# Reading the mutations in a minibinder for a HEAT repeat protein

The target is a HEAT repeat protein from Actinomycetes, possibly a single domain of it.

Target sequence: MAKSQAELRAQLSDIEPDEHTYAGIGPEDVEALTALMHDEEGWLAARAVHALSRVDDGSARRAVRSAAESPRLEVAAAAASCAARLPGREADEVLARLLDDRRPAVRKVAVRSVTDRNASSLRRRVADLASSDDDPRIRDVAGRRSSSFTAD

Starting binder sequence: NKINLDESDSDLSPETRNFMDLSNVLVVKALEGKSKEEAREFLSKLSRKQLKFLYRNVDDEEIKERVLEVLR

This is the structural model for those sequences.
């Protein structure tokens, strides 16, 4: 049963969500969640992206991919943090985009979101960032992340 | 001011870590323009687990100081 935008807003509002925050959200909620992705409240917009990432639906996945291109920091960071929930090829495409984002905070989340399950080219990109990124904090995070990869 | 910050981020599940990384971005954004007192009030709403994760992973020294004040 579809939830109203107001019900979804209330459900997603907690500063620290728990295992129940995304309960009962399904394909019928995608339209309302996409609208909430544009909410002025940054917490809510980010949570809407995470909620969309949990819905097995093509329009939900498209919304998450579009979040990766957002000019809003919190929306793009949310796309990075939930990218692993996308099918593997889509996850790799989103993370590849976000590893090149102009905003260091987005790149940081993207670097930390790459795992052994991602494509080897993406893991190599993280390793390259350890020396090539303009931001010394990103170089440090990328170096630590790449040193923990075990798959090749 | 001895606070145990030795918990390793590598012990967190990938889902939990990704959520907490996003939470850190949201906290930094929420604290923009806030006074020290407003920042402490906001941070006091976070769990100690999230506060420790924020301290270990945030780059802003003022935010780190506010977190320590709340953890004490």
């Amino acid at each position: 049963m579809a939830k109203s935008q107001a019900e979804l807003r209330a459900q997603l509002s907690d500063i620290e969500p728990d295992e129940h925050t995304y309960a009962g959200i399904g394909p019928e909620d995608v339209e309302a969640l996409t609208a909430l992705m544009h909410d002025e409240e940054g917490w809510l917009a980010a949570r809407a992206v995470h909620a969309l990432s949990r819905v097995d639906d093509g329009s939900a996945r498209r919304a998450v991919r579009s979040a990766a291109e957002s000019p809003r920091l919190e929306v793009a960071a949310a796309a990075a943090s939930c990218a692993a929930r996308l099918p593997g090829r889509e996850a790799d495409e989103v993370l590849a985009r976000l590893l090149d984002d102009r905003r260091p905070a987005v790149r940081k989340v993207a670097v930390r979101s790459v795992t052994d399950r991602n494509a080897s080219s993406l893991r190599r990109r993280v390793a390259d960032l350890a020396s090539s990124d303009d931001d010394p904090r990103i170089r440090d995070v990328a170096g630590r992340r790449s040193s923990s990869f075990t798959a090749d | 001011n001895k606070i145990n910050l030795d918990e390793s981020d590598s012990d967190l599940s990938p889902e939990t870590r990704n959520f907490m990384d996003l939470s850190n971005v949201l906290v930094v954004k929420a604290l923009e323009g806030k006074s020290k007192e407003e920042a402490r009030e906001f941070l006091s709403k976070l769990s100690r687990k999230q506060l420790k994760f924020l301290y270990r992973n945030v780059d802003d020294e003022e935010i780190k100081e506010r977190v320590l004040e709340v953890l004490r």

All structures and effects on binding described here come from a prediction model, not from experiments.

## Candidate 1

How does the binder fare with L22Y and K29R, both in its first helix?

Result: It is less likely to bind, by the model, and the parent sequence stays. Binder L22 lies against target A46, H50, A77 and A78. Tyrosine keeps these neighbours, reaches target S81 and hydrogen-bonds to the A46 backbone, while binder R29 pairs with target E74. However, salt bridges from binder E15 to target R54 and binder D59 to target K108 disappear, so the added bulk may disturb the wider fit.

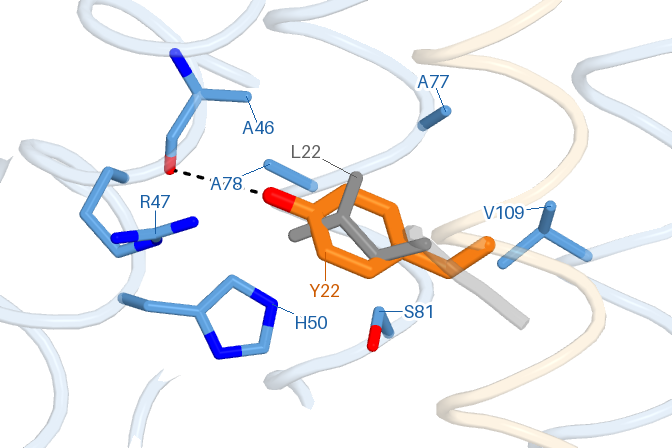
L22Y near target A46, H50, A77, A78 and S81, with the old side chain gray, the new one orange and target residues blue. In every panel, a dashed line is a polar contact in that particular model; some don't hold up in repeat predictions, and the text doesn't count them.

## Candidate 2

What does V27L do in the binder's first helix?

Result: The mutation is predicted to be damaging and is dropped. Binder V27 rests against target W43. Leucine is also hydrophobic but reaches farther, which may suit this spot poorly. The model cannot place the candidate reliably, so the cause is uncertain.

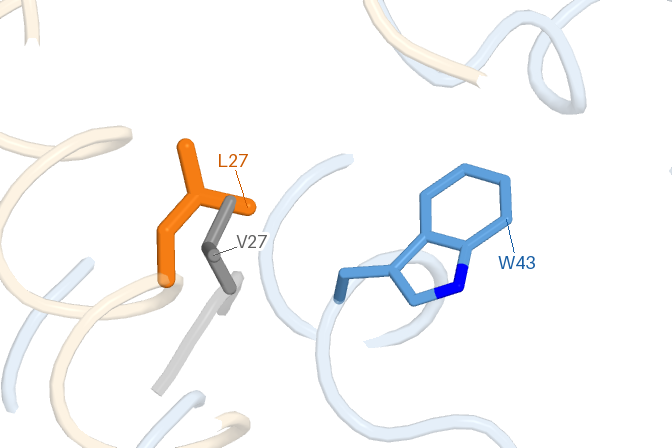
V27L beside target W43.

## Candidate 3

Does P14M, early in the binder's first helix, make a difference?

Result: It is predicted to be tolerated, without benefit, and is not kept. The proline has no consistent partner on the target. Methionine reaches target T115, and binder K29 settles against target E74, but these additions seem to count for little.

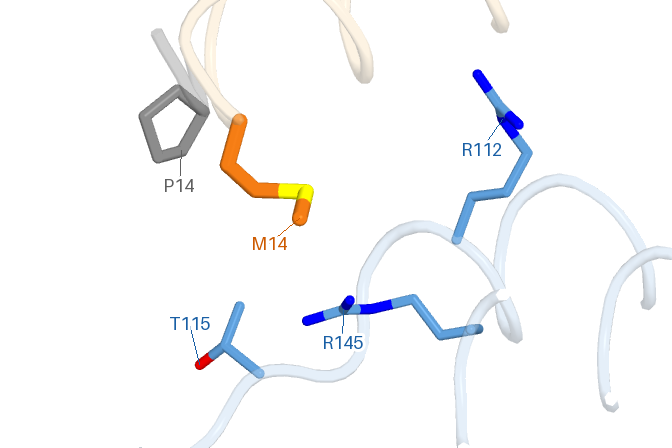
P14M with target R112, T115 and R145.

## Candidate 4

What follows from N57L in the binder's third helix and R66K in its fourth?

Result: The candidate comes out far behind in the prediction and is discarded. In the parent sequence, binder N57 hydrogen-bonds through its backbone to target K108, while binder R66 has no regular target contact. Leucine may be unwelcome beside charged target residues, but with no dependable model of the complex, neither mutation can be singled out.

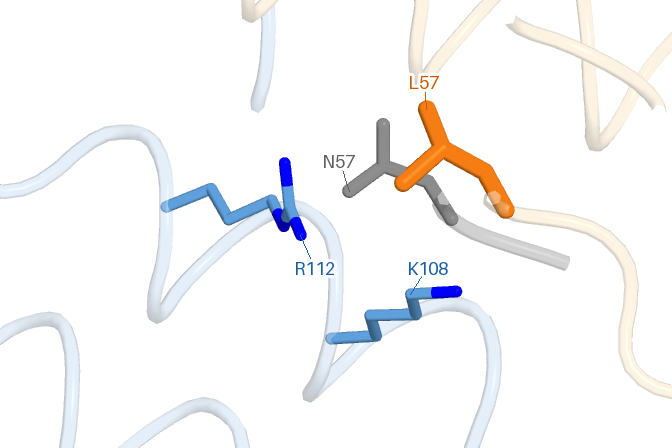
N57L near target K108 and R112.

## Candidate 5

How do D9Q, in a binder loop, and N18Y, in the first helix, perform together?

Result: By the model, this candidate is much less likely to bind, so neither is kept. Binder D9 only grazes target R112, whereas binder N18 fits against target S81 and hydrogen-bonds to its backbone. Tyrosine may be too large there, and glutamine removes a negative charge near an arginine. Both explanations are tentative because the binder's placement is unresolved.

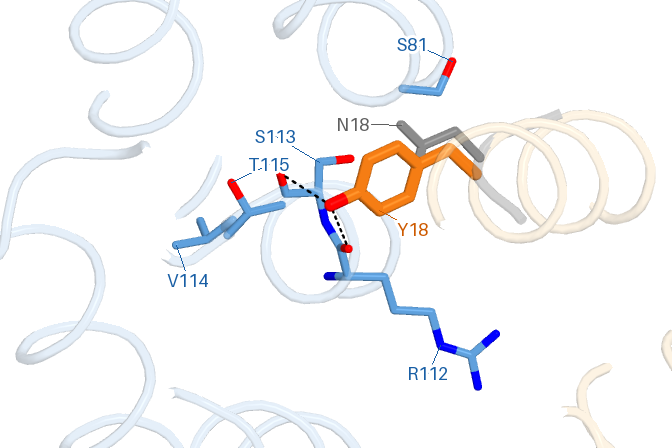
N18Y among target S81, R112, S113 and T115.

## Candidate 6

What is the effect of L46F, in the loop after the binder's second helix?

Result: It is predicted to be advantageous, and F46 enters the parent sequence. Leucine touches only target E16, while phenylalanine also meets target I15 and W43. The broader ring probably covers this partly hydrophobic patch better, even though binder K45 loses contact with target I15.

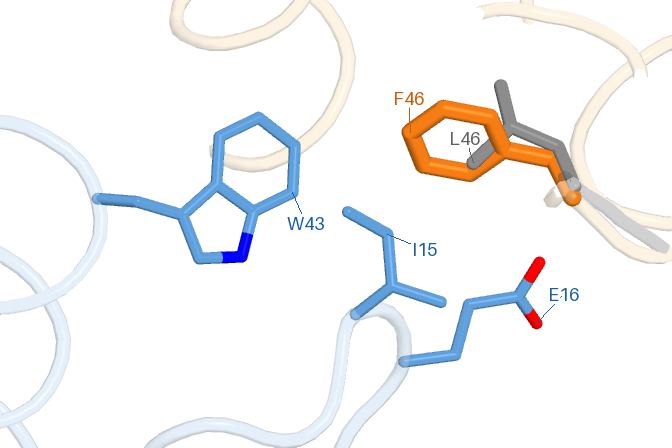
L46F with target I15, E16 and W43.

## Candidate 7

Where do F19L and F42Y, in the binder's first and second helices, leave the design?

Result: It comes out ahead in the prediction and becomes the parent sequence. Binder L19 keeps the phenylalanine's contact with target H50 and adds target D18. Binder Y42 stays on target I15 but leaves W43. Binder E15 also loses salt bridges to target R54 and R85, and binder L22 loses target H50. The contacts do not readily explain the gain, and the credit belongs to the pair.

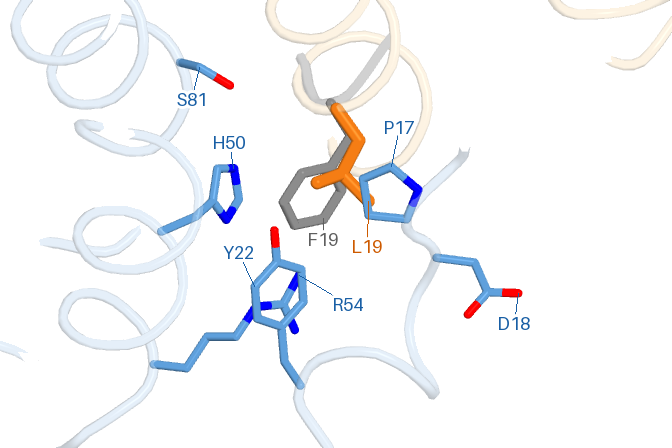
F19L with target P17, D18, H50 and R54.

## Candidate 8

What happens with L19M and S23N, one turn apart in the binder's first helix?

Result: The design is more likely to bind, by the model, and both mutations join the parent sequence. Binder M19 holds on to target H50 but gives up D18. Binder N23 sits against target P17, which serine hardly reaches. A flexible methionine and a slightly longer polar neighbour may follow this surface more closely, though their contributions cannot be separated.

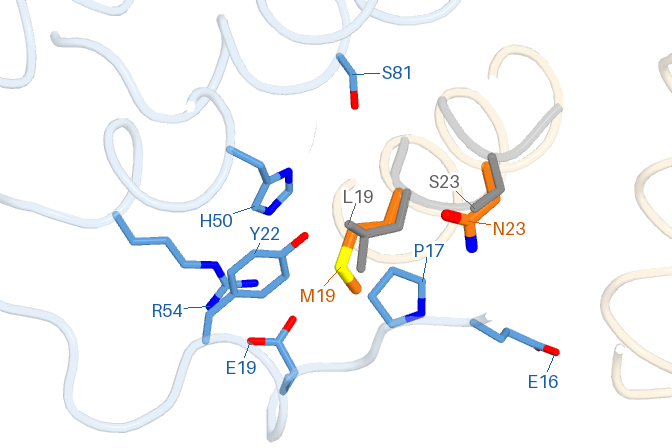
L19M and S23N near target P17, Y22 and H50.

## Candidate 9

How does the binder respond to L26A in its first helix?

Result: This mutation is predicted to be severely damaging and is rejected. Binder L26 spans target W43, A46 and E74, while alanine touches only G42 and W43. Binder N23 also comes off target P17, and binder Y42 off target I15. Leucine appears to be an anchor, filling a space that a methyl group cannot.

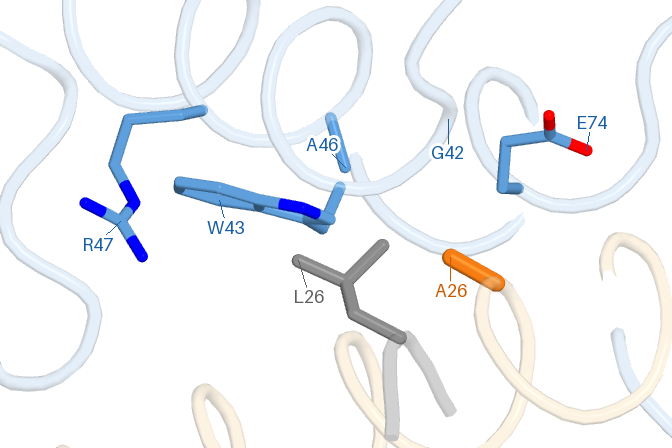
L26A with target G42, W43, A46 and E74.

## Candidate 10

What comes of Y42K in the binder's second helix with N57H in its third?

Result: The candidate comes out about level in the prediction, and the parent sequence stands. Lysine loses the tyrosine's contact with target I15. Binder H57 preserves the asparagine's hydrogen bonds to target K108 and R112 and also leans against R112. A loss and a gain may cancel, or both may be minor.

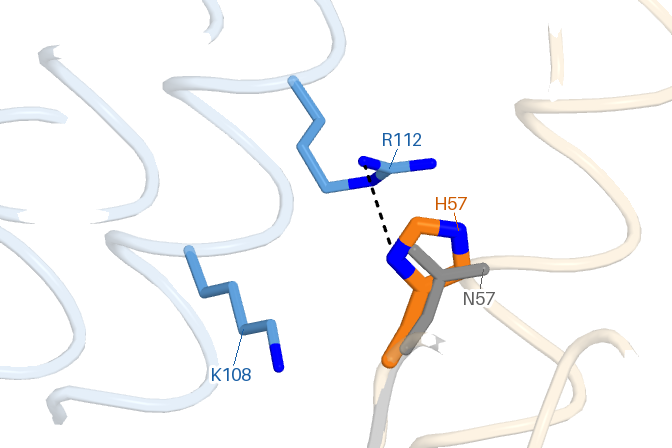
N57H beside target K108 and R112.

## Candidate 11

How does N18L, in the binder's first helix, compare with the parent sequence?

Result: It falls behind in the prediction and is dropped. Leucine is close to asparagine in size but cannot hydrogen-bond to the backbone of target S81, and it lies against target R112 and S113 instead. Binder N57 also loses its hydrogen bond to target R112. Together with candidate 5, this suggests that a compact polar side chain suits the position.

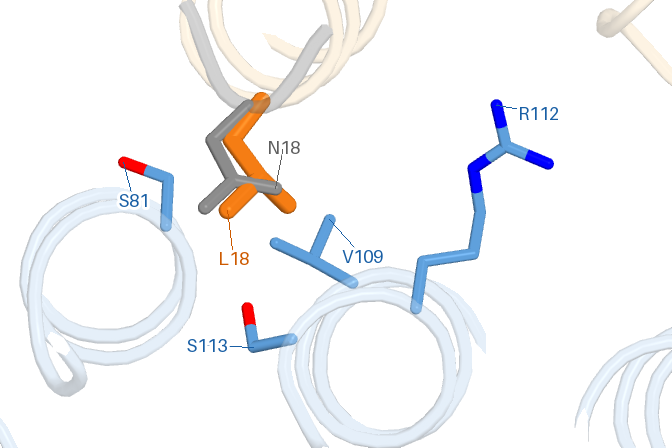
N18L with target S81, R112 and S113.

## Candidate 12

What does L22M change in the middle of the binder's first helix?

Result: The model finds it about as likely to bind, so leucine stays. In the parent sequence, binder L22 touches target A77 and A78, and methionine extends this to A46, H50 and E74. Meanwhile, binder V25 loses target L73 and binder Y42 loses target I15. A flexible hydrophobic chain seems to fit, but its wider reach brings no net gain.

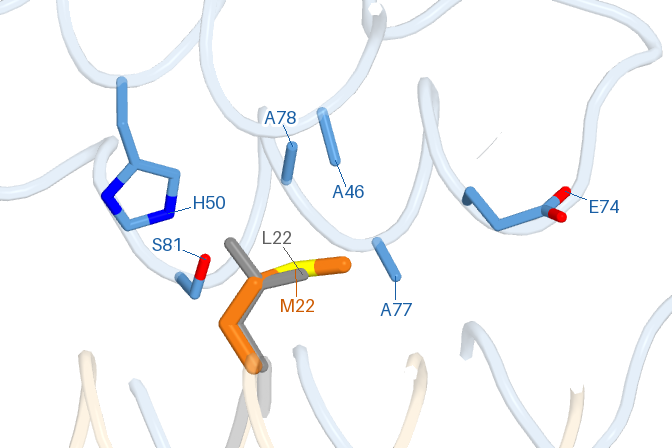
L22M among target A46, H50, E74, A77 and A78.

## Candidate 13

How does the binder's K29R mutation fare by itself?

Result: It is predicted to be tolerated but no better, and is not adopted. Lysine already rests on target E74. Arginine forms a salt bridge with it and touches target L73, which binder V25 no longer does. This points to L22Y as the likelier problem in candidate 1, although the parent sequence has since changed.

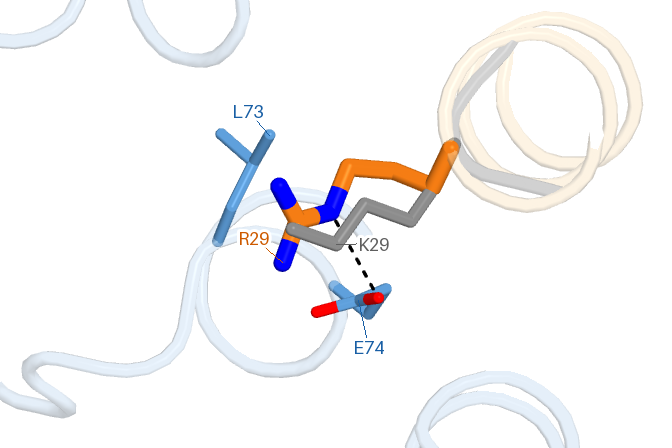
K29R beside target L73 and E74.

## Candidate 14

What happens when the binder's first helix carries both L22Y and V25L?

Result: Binding is far less likely, by the model, and the pair is discarded. Binder L22 sits on target A77 and A78, and binder V25 on target L73 and A77. Enlarging both may crowd the same stretch of target helix, though the model gives no trustworthy arrangement in which to check this.

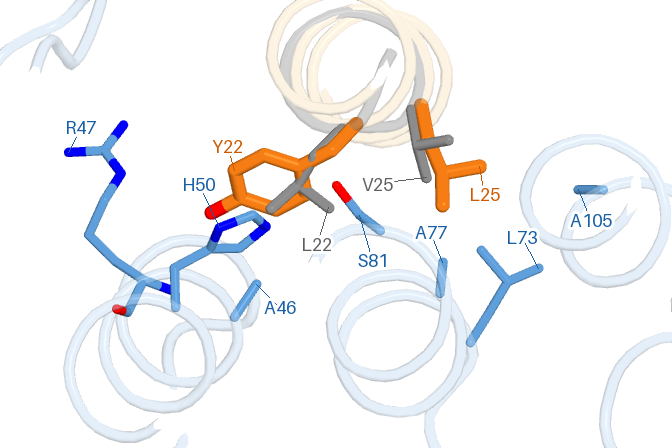
L22Y and V25L near target A46, H50, L73 and A77.

## Candidate 15

What do V25R and L26K do to the binder's first helix?

Result: Together they are predicted to be damaging, and neither is retained. The binder shifts on the target. Binder R25 trades valine's contacts with target L73 and A77 for a salt bridge to E74. Binder K26 keeps target W43 but loses A46 and E74, and brings its positive charge near target R47. The new polar contacts apparently cannot make up for lost hydrophobic packing and possible repulsion.

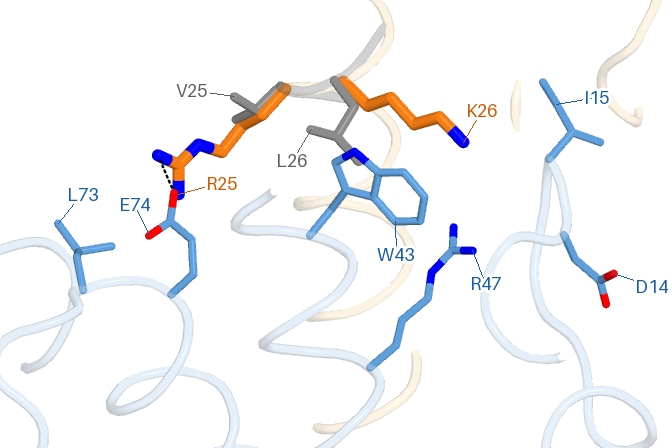
V25R and L26K near target W43, R47, L73 and E74, with the old binder laid onto the new pose.

## Candidate 16

How does F46W play out in the loop after the binder's second helix?

Result: The prediction puts it roughly even with the parent sequence, which keeps F46. Both rings lie against target I15 and E16, so tryptophan finds no new partner. Binder N23 loses target P17, and binder Y42 loses target I15. Phenylalanine seems large enough already.

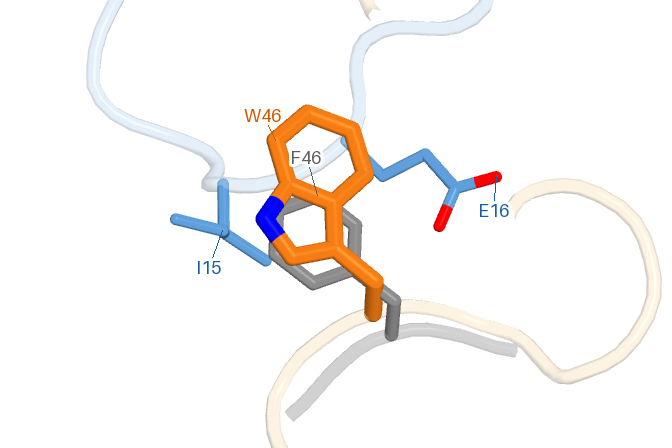
F46W against target I15 and E16.

## Candidate 17

What is the outcome of M19A with L22W in the binder's first helix?

Result: The pair is predicted to be highly damaging and is rejected. Binder A19 loses methionine's contact with target H50 and only brushes S81. Binder W22 meets target A46, H50 and S81 but leaves A77 and A78, where leucine sits. The salt bridge from binder D59 to target K108 also goes, although binder D21 gains one there. An oversized ring fits the earlier tyrosine results, but the alanine may share the blame.

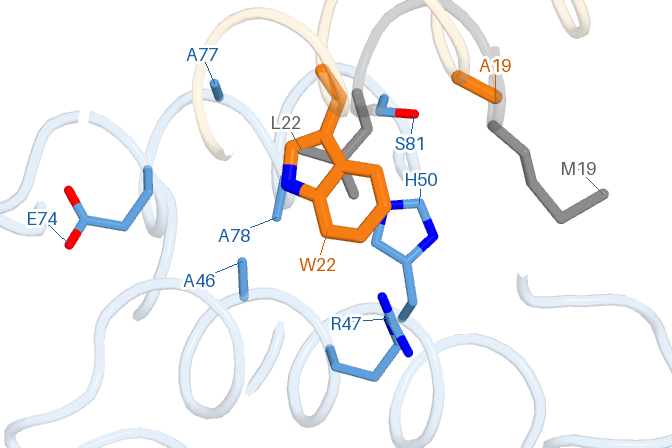
M19A and L22W with target A46, H50, A77, A78 and S81.

## Candidate 18

How do D21A in the binder's first helix and Q50N in its third affect the design?

Result: The candidate comes out behind in the prediction, leaving the parent sequence unchanged. Binder D21 forms a salt bridge with target R112, whereas alanine scarcely reaches it or V109. Binder N50 keeps glutamine's contact with target E16 and adds a hydrogen bond. The lost charge pair is the more plausible cause, but neither mutation is tested alone.

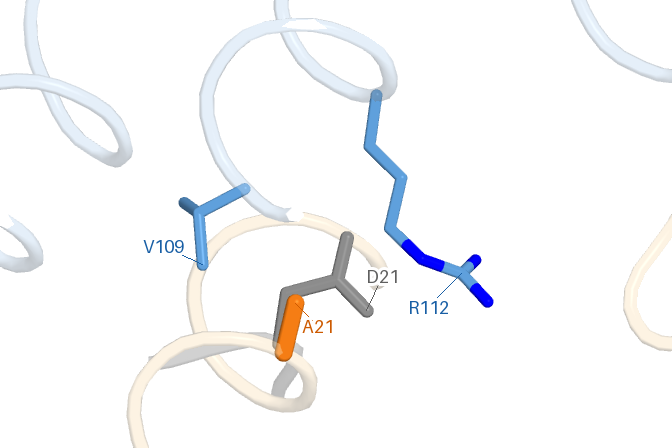
D21A near target V109 and R112.

## The final design

The best design overall is candidate 8, which differs from the starting binder by F19M, S23N, F42Y and L46F. It comes out far ahead of the start in the prediction, and its interface is modelled with confidence.

Final binder sequence: NKINLDESDSDLSPETRNMMDLNNVLVVKALEGKSKEEAREYLSKFSRKQLKFLYRNVDDEEIKERVLEVLR

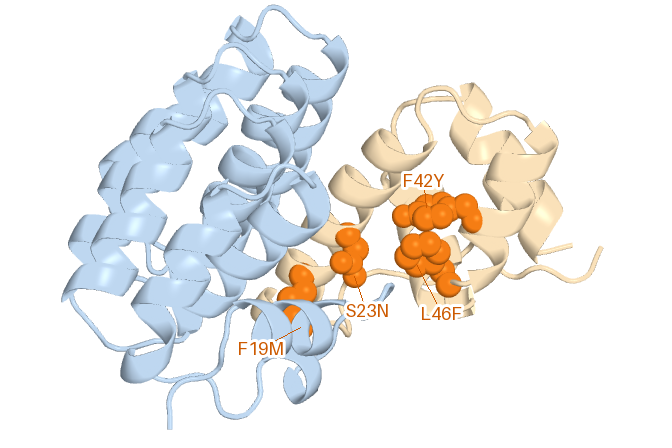
The final complex, with the target pale blue, the binder pale orange and side chains that differ from the start as orange spheres.

## What this target wants from a binder

The predictions favor a first helix with moderately sized hydrophobic side chains: binder L22 on target A77 and A78, V25 on target L73 and A77, and especially L26 on target W43, A46 and E74. Methionine also serves at binder position 22, and valine is preferred to leucine at 27.

Around target I15 and E16, they favor an aromatic ring at binder position 46, where phenylalanine is sufficient. Binder M19 on target H50, N23 on target P17 and Y42 on target I15 belong to the best design, though each arises in a paired change.

Polar contacts flank this core. The predictions favor binder N18 for its hydrogen bond to the target S81 backbone and, less certainly, an acidic residue at binder position 21 facing target R112. Asparagine or histidine appears to suit binder position 57, near target K108 and R112.

The model disfavors shrinking binder L26 to alanine or replacing binder N18 with leucine. Paired mutations also argue against large rings at binder positions 18 and 22, and against positive charges at 25 and 26 together.